# A nanobody against nematode profilin

The target is profilin from Nematoda: MSWNDIISNNLVGSGNVSKAAILGFDGSVWAKSDNFNVSVEEAVAAGKCFTQLDALLGTGLRLEGQKYLVLNADEDRIIGKQGASGFFIYKTSKAVIISIYEQGLQPEMCSKTTGALADYFKSIGY

The starting nanobody, numbered sequentially like the target rather than by an antibody scheme, is: EVQLVESGGGLVQAGGSLRLSCVASGIAKLKGIIAWYRQPPGNERDWVATIMNPETYYADSVKGRFTVSRDNAKNTLYLQMNSLEPEDTATYYCWDLNNVIWGQGTLVTVSS

Backbone model:
């Protein structure tokens, strides 16, 4: 499976997502869009975020050096926002999928696109 | 509104073949991850095959017997099913990741 093709075709290429990454739970980067400048520390925090749900609502999450407020967090997904931008992080069986929408894109479509990919990963064992 | 319509299901004897079609309509184009799933009677929906241009992927239970393909000009996905077995009996669904939609399904019954 080509993780880079998934980023290009099914996340950013959908037209609903500005930036994306697929991370292992340890923060290892399986793939990301070229424009998504997530640091090692940020990737580790994002990969582990589902083990820290209570704290996350209070601390937020940093991506590309920007702090996002966490608006909602449950065992399946985490929603964050910073100004006109926001993120969705969906958990699968083996990974987390991060999507960023920026001004001009619809948050609902970003979430739907990302969630569908997470459901697909779960169905094939990922 | 985007729709997927599966067709080509039916009753077939074991060892036989069927070709399923999935036609997308509306503003959607079949691109990215498009997949076939199946739901055996009384069971959950199982993944069967994926096409992610140009690569194809198959569940172990169908590898070598089923072939997924795409005709972009007709906005159509195909599933060629050969050497069918009774275990392949299921309702087959087409799924489009980009538009997050399922088709209504087409029933395949394989008799012994």
């Amino acid at each position: 499976m080509s993780w880079n093709d998934i980023i290009s075709n099914n996340l950013v290429g959908s037209g609903n997502v500005s930036k994306a990454a697929i991370l292992g739970f340890d923060g290892s980067v399986w793939a990301k869009s070229d424009n998504f400048n997530v640091s090692v520390e940020e990737a580790v925090a994002a990969g582990k975020c589902f083990t820290q749900l209570d704290a996350l609502l209070g601390t937020g999450l940093r991506l590309e050096g920007q702090k996002y407020l966490v608006l909602n967090a449950d065992e399946d997904r985490i929603i964050g926002k910073q100004g006109a931008s926001g993120f969705f992080i969906y958990k699968t069986s083996k990974a987390v999928i991060i999507s960023i929408y920026e001004q001009g894109l619809q948050p609902e479509m970003c979430s739907k696109t990302t969630g569908a990919l997470a459901d697909y990963f779960k169905s094939i064992g990922y | 509104e985007v729709q997927l319509v599966e067709s080509g299901g039916g009753l077939v004897q074991a060892g036989g073949s069927l070709r399923l079609s999935c036609v997308a309509s509306g503003i959607a184009k079949l691109k990215g991850i498009i997949a076939w799933y199946r739901q055996p009677p009384g069971n959950e929906r199982d993944w069967v095959a994926t096409i992610m241009n140009p690569e194809t992927y198959y569940a172990d239970s169908v590898k070598g017997r089923f072939t997924v393909s795409r005709d972009n000009a007709k906005n159509t996905l195909y599933l060629q099913m050969n050497s069918l077995e009774p275990e392949d009996t299921a309702t087959y669904y087409c799924w489009d990741l980009n538009n997050v939609i399922w088709g209504q399904g087409t029933l395949v019954t394989v008799s012994s």

All structures and binding effects described here are computed predictions; none has been measured.

## The binder's loops at the target's Asn10, Gly13 and Tyr120

Is Asn98Arg predicted to sacrifice binding strength? In the starting design, Asn98 in CDR3 hydrogen-bonds to the target's Asn10.

No, predicted strength improves greatly, and this variant becomes the incumbent, the best design so far. Arg98 bonds to the backbone of the target's Gly13, and the binder's Tyr57 gains a hydrogen bond to the backbone of the target's Met1. Arginine's long, flexible side chain probably helps it reach a backbone oxygen that asparagine cannot.

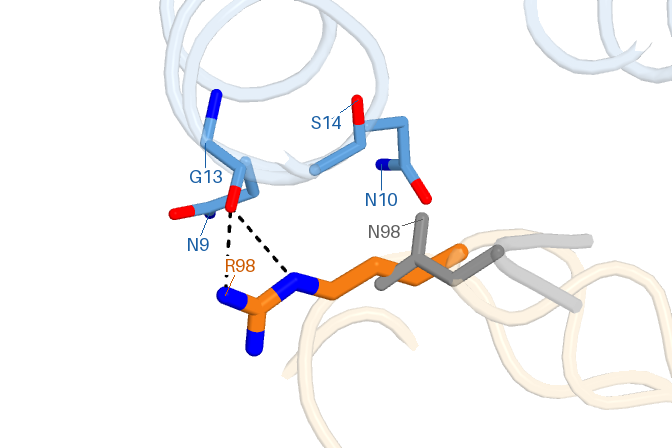
Asn98Arg near the target's Asn10 and Gly13, with the old side chain gray, the new one orange and target residues blue. These views use one predicted model apiece and draw its polar contacts as dashes; the text goes by what most predictions agree on, which may be fewer bonds.

Does Ile33Thr+Thr50Val+Val100Ile make the modelled binder stickier? Ile33 in CDR1 rests on the target's Ile6, Asn10 and Tyr120, and its backbone bonds to Asn10. Thr50 in CDR2 touches and hydrogen-bonds to the target's Tyr120, while Val100 in CDR3 meets the target's Lys112 and Ala116.

No, it is predicted to be far less sticky, with no reliable placement on the target. Valine lacks threonine's hydrogen-bonding hydroxyl, and position 33 becomes smaller and more polar. Either could matter.

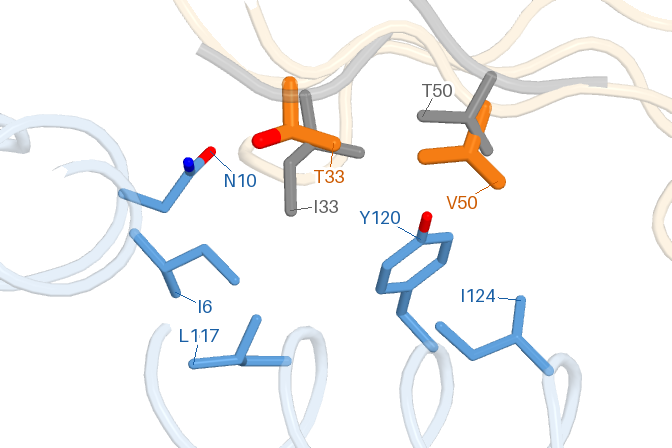
Ile33Thr and Thr50Val near the target's Ile6, Asn10 and Tyr120, overlaid on the earlier pose.

Does Arg98Tyr give better predicted affinity than the incumbent has? Arg98 bonds to the backbone of the target's Gly13.

No, predicted affinity is poorer. Tyr98 keeps that bond and also leans on the target's Ser14, so the contacts do not explain the loss.

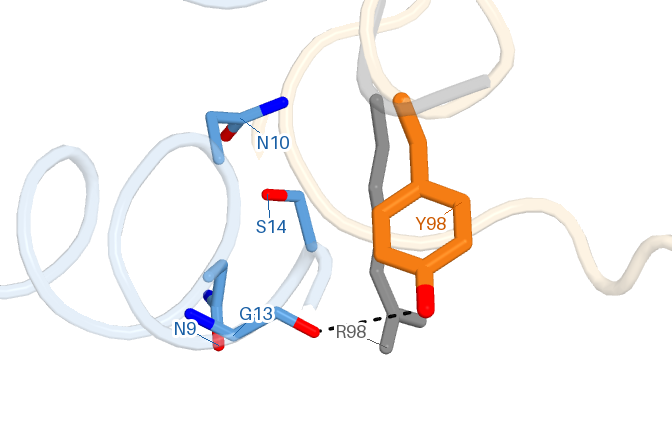
Arg98Tyr beside the target's Gly13 and Ser14.

## The surface around the target's Ile6 and Ala116

Which is expected to bind more tightly, Gly32Asn+Met52Ser or the incumbent? Gly32 in CDR1 only grazes the target's Asn9 and Asn10, and Met52 in CDR2 lies against the target's Ser2 and Ile6.

The incumbent, by a wide predicted margin. The variant finds no convincing binding position. Serine is probably too short and polar to cover Ile6, and replacing glycine may also strain CDR1.

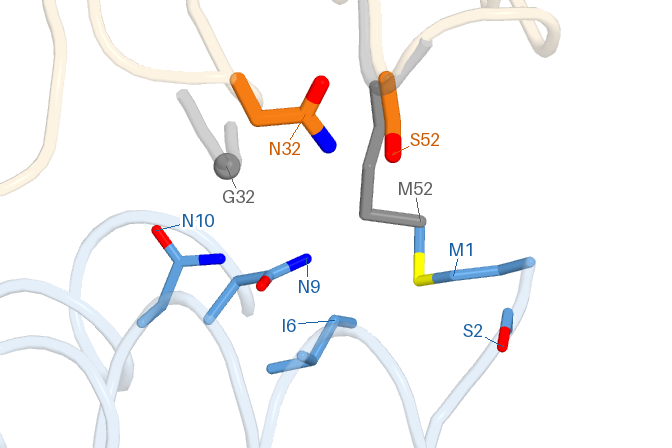
Met52Ser and Gly32Asn near the target's Ser2, Ile6, Asn9 and Asn10, overlaid on the earlier pose.

What verdict describes the predicted effect of Ile33Leu+Met52Leu+Val100Ala on binding? On the target, Ile33 contacts Ile6, Asn10 and Tyr120, Met52 contacts Ser2 and Ile6, and Val100 contacts Lys112 and Ala116.

Decline. The predicted drop is large, and the arrangement of the complex is uncertain. All three positions stay nonpolar, so shape may be the issue: leucine branches where methionine does not, and alanine offers little surface.

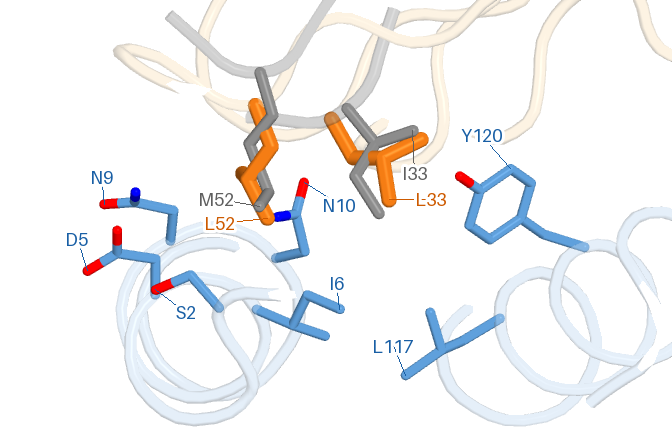
Ile33Leu and Met52Leu near the target's Ile6, Asn10 and Tyr120.

Does Lys31Arg+Leu97Glu sacrifice predicted binding strength? Lys31 in CDR1 has no lasting contact with profilin, whereas Leu97 in CDR3 sits against the target's Ala116, Leu117 and Tyr120.

Yes, much of the predicted strength goes, and no dependable pose emerges. Glutamate is the likelier cause, since burying a charge on a nonpolar patch is costly, but it is not tested alone.

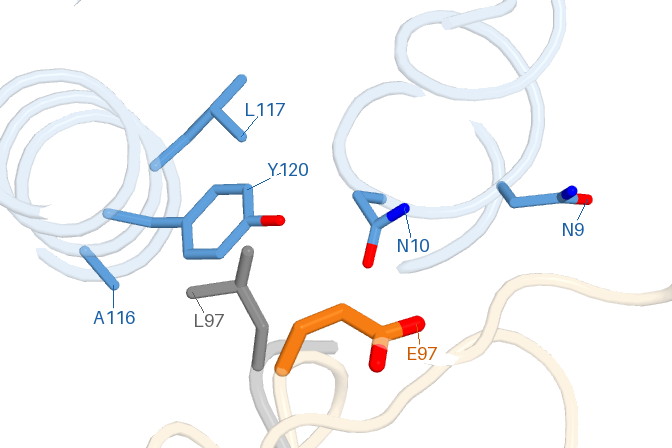
Leu97Glu near the target's Ala116, Leu117 and Tyr120, overlaid on the earlier pose.

Is Gly32Lys+Tyr57Gly+Leu97Pro expected to make the binder stickier? Gly32 brushes the target's Asn9 and Asn10, and Leu97 covers the target's Ala116, Leu117 and Tyr120. Tyr57 in CDR2 lies on the target's Met1 and bonds to its backbone.

No, it is predicted to be much less sticky and cannot be placed with confidence. Each change is a plausible cause: lysine adds bulk and charge, glycine removes the ring that touches Met1, and proline constrains the CDR3 backbone.

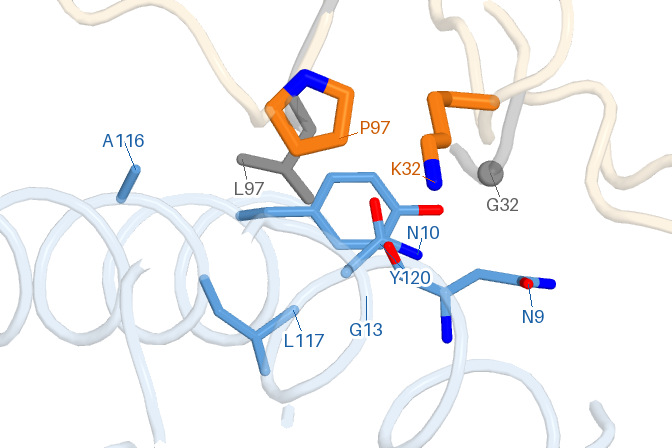
Leu97Pro and Gly32Lys near the target's Asn9, Asn10, Ala116 and Leu117, overlaid on the earlier pose.

Does Ile33Asn+Trp95Arg offer better computed affinity than the incumbent? Ile33 meets the target's Ile6, Asn10 and Tyr120, and Trp95 in CDR3 presses on the target's Ala116 and Tyr120.

No, computed affinity is far poorer, with no trustworthy pose. Both changes put polar groups where hydrophobic side chains flank Tyr120, which probably undermines the packing around that ring.

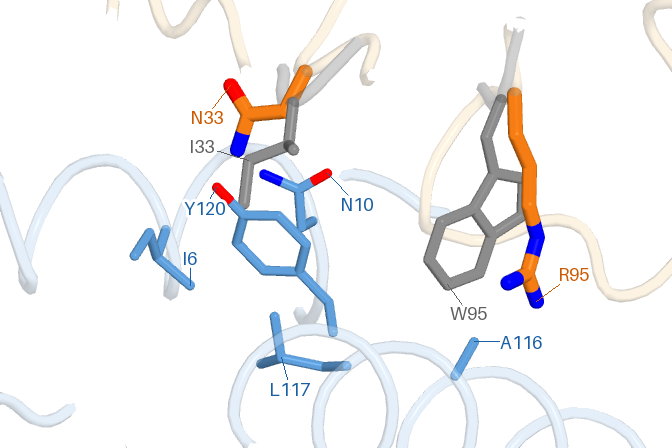
Ile33Asn and Trp95Arg near the target's Ile6, Ala116 and Tyr120, overlaid on the earlier pose.

## The target's N-terminus and the helices beside CDR1 and CDR3

Between Tyr57His+Arg98Thr and the incumbent, which is predicted to bind more tightly? Tyr57 touches and hydrogen-bonds to the target's Met1, and Arg98 bonds to the backbone of the target's Gly13.

The prediction favors the incumbent. His57 hardly reaches Met1, while Thr98 trades the Gly13 bond for one to the target's Asn10 and touches Ser14. The shorter side chains give up both backbone bonds, though neither change can be blamed alone.

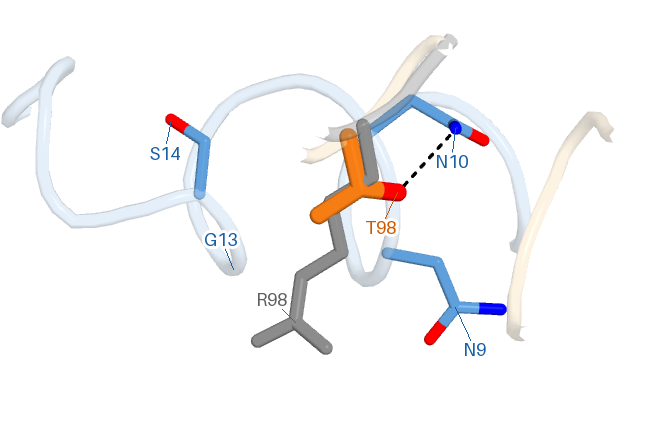
Arg98Thr near the target's Asn10, Gly13 and Ser14.

What is the modelled binding consequence of Tyr57Trp+Trp95Val+Leu97Met? Tyr57 engages the target's Met1, Trp95 and Leu97 both rest on the target's Ala116 and Tyr120, and Leu97 also reaches Leu117.

Decline, and the modelled fall is steep. Trp57 still touches Met1 but makes no hydrogen bond, Val95 has no stable contact, and Met97 meets only Ala116. Removing the large ring at 95 may leave this part of the interface underfilled.

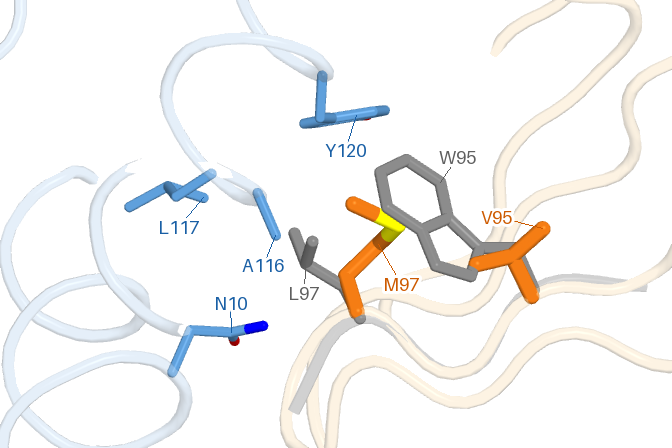
Leu97Met and Trp95Val near the target's Ala116, Leu117 and Tyr120.

Would Ile33Leu+Arg98Thr sacrifice predicted binding strength? Ile33 lies against the target's Ile6, Asn10 and Tyr120, with a backbone bond to Asn10. Arg98 bonds to the backbone of the target's Gly13.

No, predicted strength improves, and the variant takes over as incumbent. Leu33 keeps the backbone bond and the Tyr120 contact, but Thr98 makes no consistent contact. The binder's Tyr57 loses its bond to Met1, and its Glu55 comes near the like-charged Asp5 of the target, so the contacts do not account for the gain. Both changes have appeared in losing variants, a reminder that a combination's result need not apply to each part.

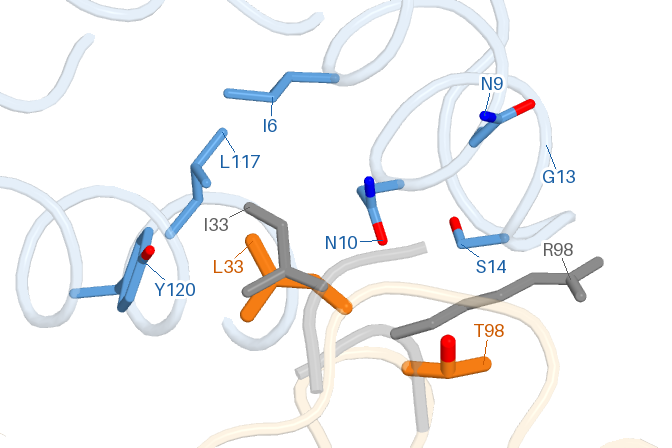
Ile33Leu and Arg98Thr near the target's Asn10, Gly13 and Tyr120.

Does Leu33Gln+Leu97Val make the binder stickier in the prediction? Leu33 rests on the target's Tyr120 and bonds through its backbone to Asn10. Leu97 now touches the target's Asn10, Ala116 and Leu117.

No, it is predicted to be far less sticky, and its position on profilin is unresolved. Glutamine brings a polar amide toward Tyr120, and valine may be too short to reach Leu117.

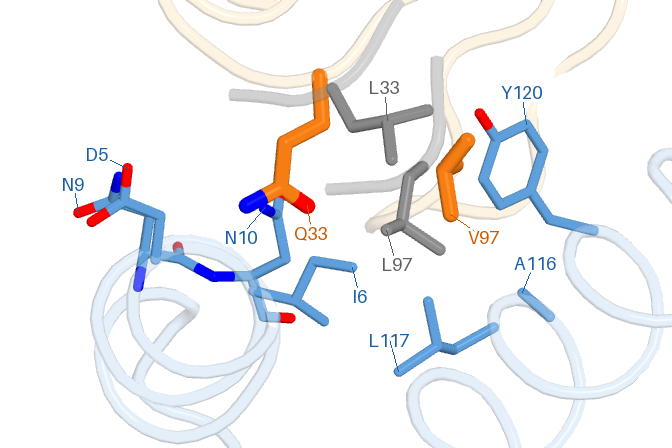
Leu97Val and Leu33Gln near the target's Asn10, Leu117 and Tyr120, overlaid on the earlier pose.

## CDR3 and CDR2 along the target's C-terminal helix

Does Leu97Met+Thr98Arg+Val100Leu give better predicted affinity than the incumbent? Leu97 contacts the target's Asn10, Ala116 and Leu117, Thr98 has no regular partner, and Val100 sits on the target's Lys112 and Ala116.

Yes, predicted affinity is better, and all three changes pass into the new incumbent. Met97 keeps leucine's contacts and adds the target's Thr113, while Leu100 lies on Lys112 and Thr113. Arg98 touches the target's Gly13 and bonds to the backbones of Asn9 and Gly13. Longer side chains seem to extend CDR3's reach, though the credit cannot be divided. Unlike in the earlier Met97 variant, the binder's Trp95 is still present.

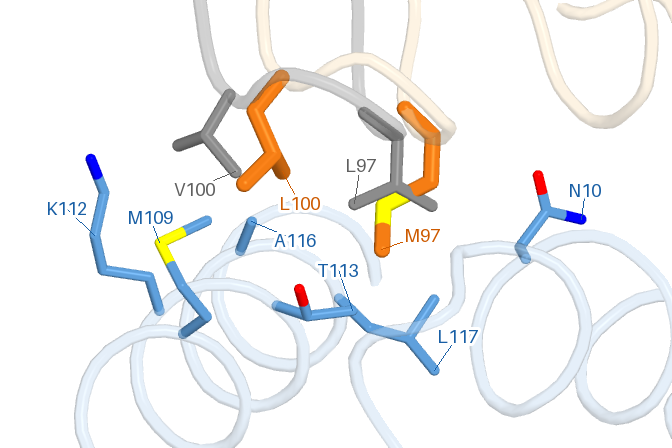
Leu97Met and Val100Leu near the target's Lys112, Thr113, Ala116 and Leu117.

Which binds more tightly in the model, Met52Tyr+Trp95Phe or the incumbent? Met52 covers the target's Ser2 and Ile6, and Trp95 lies against the target's Ala116 and Tyr120.

The incumbent is predicted to be far tighter, and the variant has no well-defined pose. A rigid tyrosine may fit poorly where methionine bends, and phenylalanine may not fill tryptophan's space.

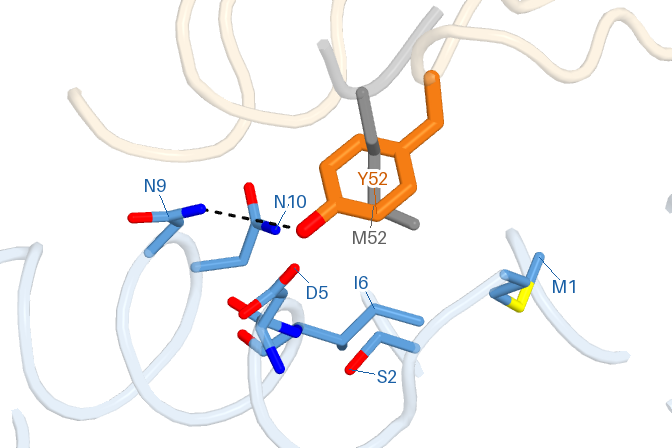
Met52Tyr near the target's Ser2 and Ile6.

What verdict sums up the predicted binding effect of Thr50Ile? Thr50 touches the target's Tyr120 and hydrogen-bonds to it.

Decline, with a large predicted loss. Ile50 touches the target's Tyr120 and Ile124 but cannot make the bond. The binder's framework Tyr37 loses its contact and hydrogen bond with the target's Ser123, and Tyr57 moves from Met1 to Ile124. New contacts of Leu33 with the target's Asn10 and of Met97 with Tyr120 do not compensate. This lone change suggests that threonine's small size and hydroxyl help seat the binder.

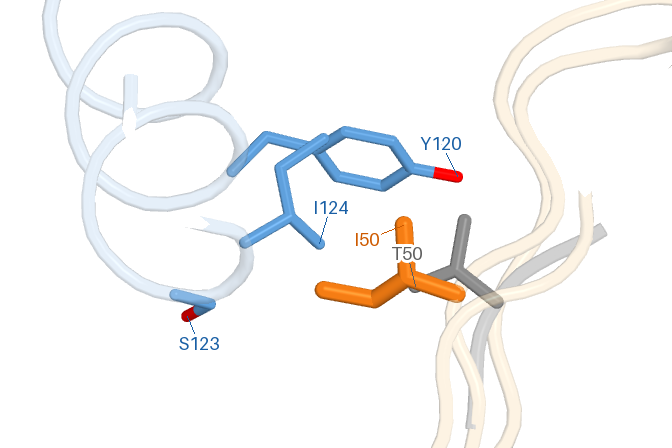
Thr50Ile near the target's Tyr120, Ser123 and Ile124, with the old binder overlaid on the new pose.

Is Met52Leu+Met97Phe expected to sacrifice binding strength? Met52 meets the target's Ser2 and Ile6, and Met97 spans the target's Asn10, Thr113, Ala116 and Leu117.

Yes, predicted strength drops sharply. Leu52 keeps Ile6 but swaps Ser2 for Asp5. Phe97 keeps Ala116 and Leu117 and gains Tyr120, but leaves Asn10 and Thr113. The binder's framework residues Tyr37 and Trp47 both lose the target's Ser123, and Trp47 picks up Tyr120, which suggests that the binder has shifted.

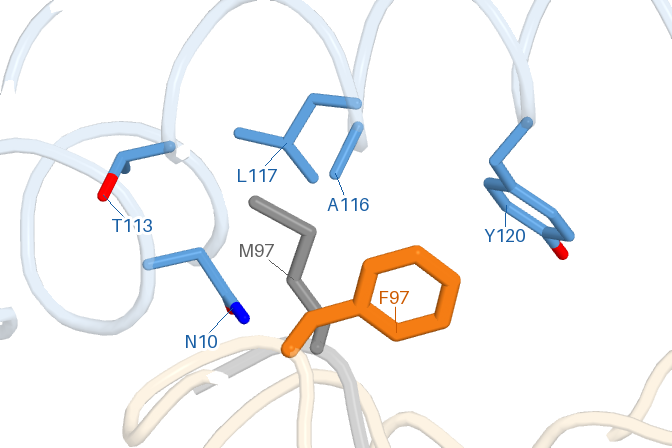
Met97Phe near the target's Thr113, Ala116, Leu117 and Tyr120.

Does Met97Phe alone make the modelled binder stickier? The methionine it replaces contacts the target's Asn10, Thr113, Ala116 and Leu117.

No, it is predicted to be far less sticky. Phe97 again settles on Ala116, Leu117 and Tyr120, the framework again loses Ser123, and the binder's Trp47 and Met52 pick up the target's Tyr120 and Asp5, respectively. Phenylalanine is therefore enough to cause a large predicted loss without Met52Leu, probably because its rigid ring displaces the binder.

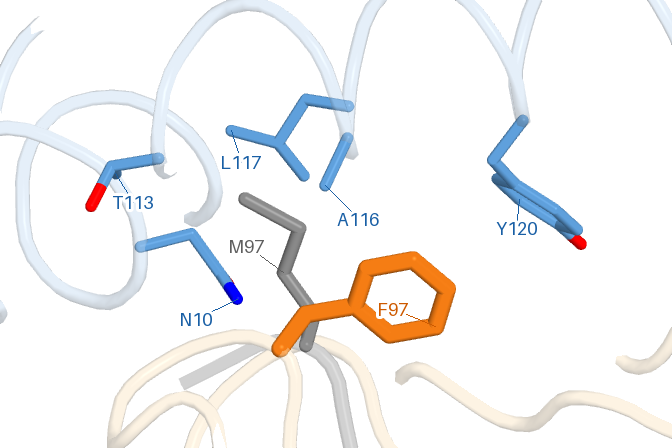
Met97Phe near the target's Asn10, Thr113, Leu117 and Tyr120.

## The whole interface

The best design overall is the starting nanobody with Ile33Leu+Leu97Met+Asn98Arg+Val100Leu. It has a confidently modelled interface and is predicted to bind far better than the start.

Its sequence is: EVQLVESGGGLVQAGGSLRLSCVASGIAKLKGLIAWYRQPPGNERDWVATIMNPETYYADSVKGRFTVSRDNAKNTLYLQMNSLEPEDTATYYCWDMRNLIWGQGTLVTVSS

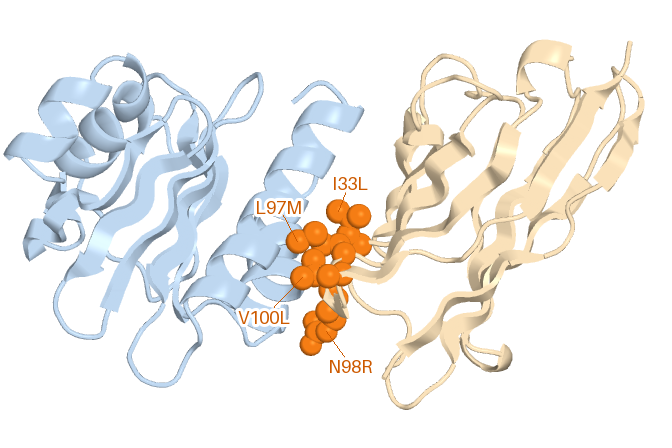
The final complex, with the target pale blue, the binder pale orange and side chains that differ from the start as orange spheres.

What does this profilin want from a binder? The predictions favor nonpolar cover over the target's Ala116, Leu117 and Tyr120, supplied by a large ring at binder position 95 (Trp), a flexible aliphatic chain at 97 (Met or Leu), and Leu or Ile at 33. The binder's Leu100 extends that cover to the target's Lys112 and Thr113, while its Met52 and Tyr57 lie over the target's N-terminal residues.

Among polar contacts, the predictions favor a small hydroxyl-bearing threonine at binder position 50 for the target's Tyr120, and a pose that keeps the framework's Tyr37 and Trp47 on the target's Ser123. At 98, a long arginine suits the target's backbone around Gly13, although one improved variant does without it.

The clearest changes to avoid are Thr50Ile and Met97Phe, each heavily penalized alone even though new contacts form. Polar replacements at 33, charges or shorter side chains at 95 and 97, and every replacement tried at 32, 52 and 57 are also disfavored in the predictions, but only as parts of combinations, so those warnings are less certain.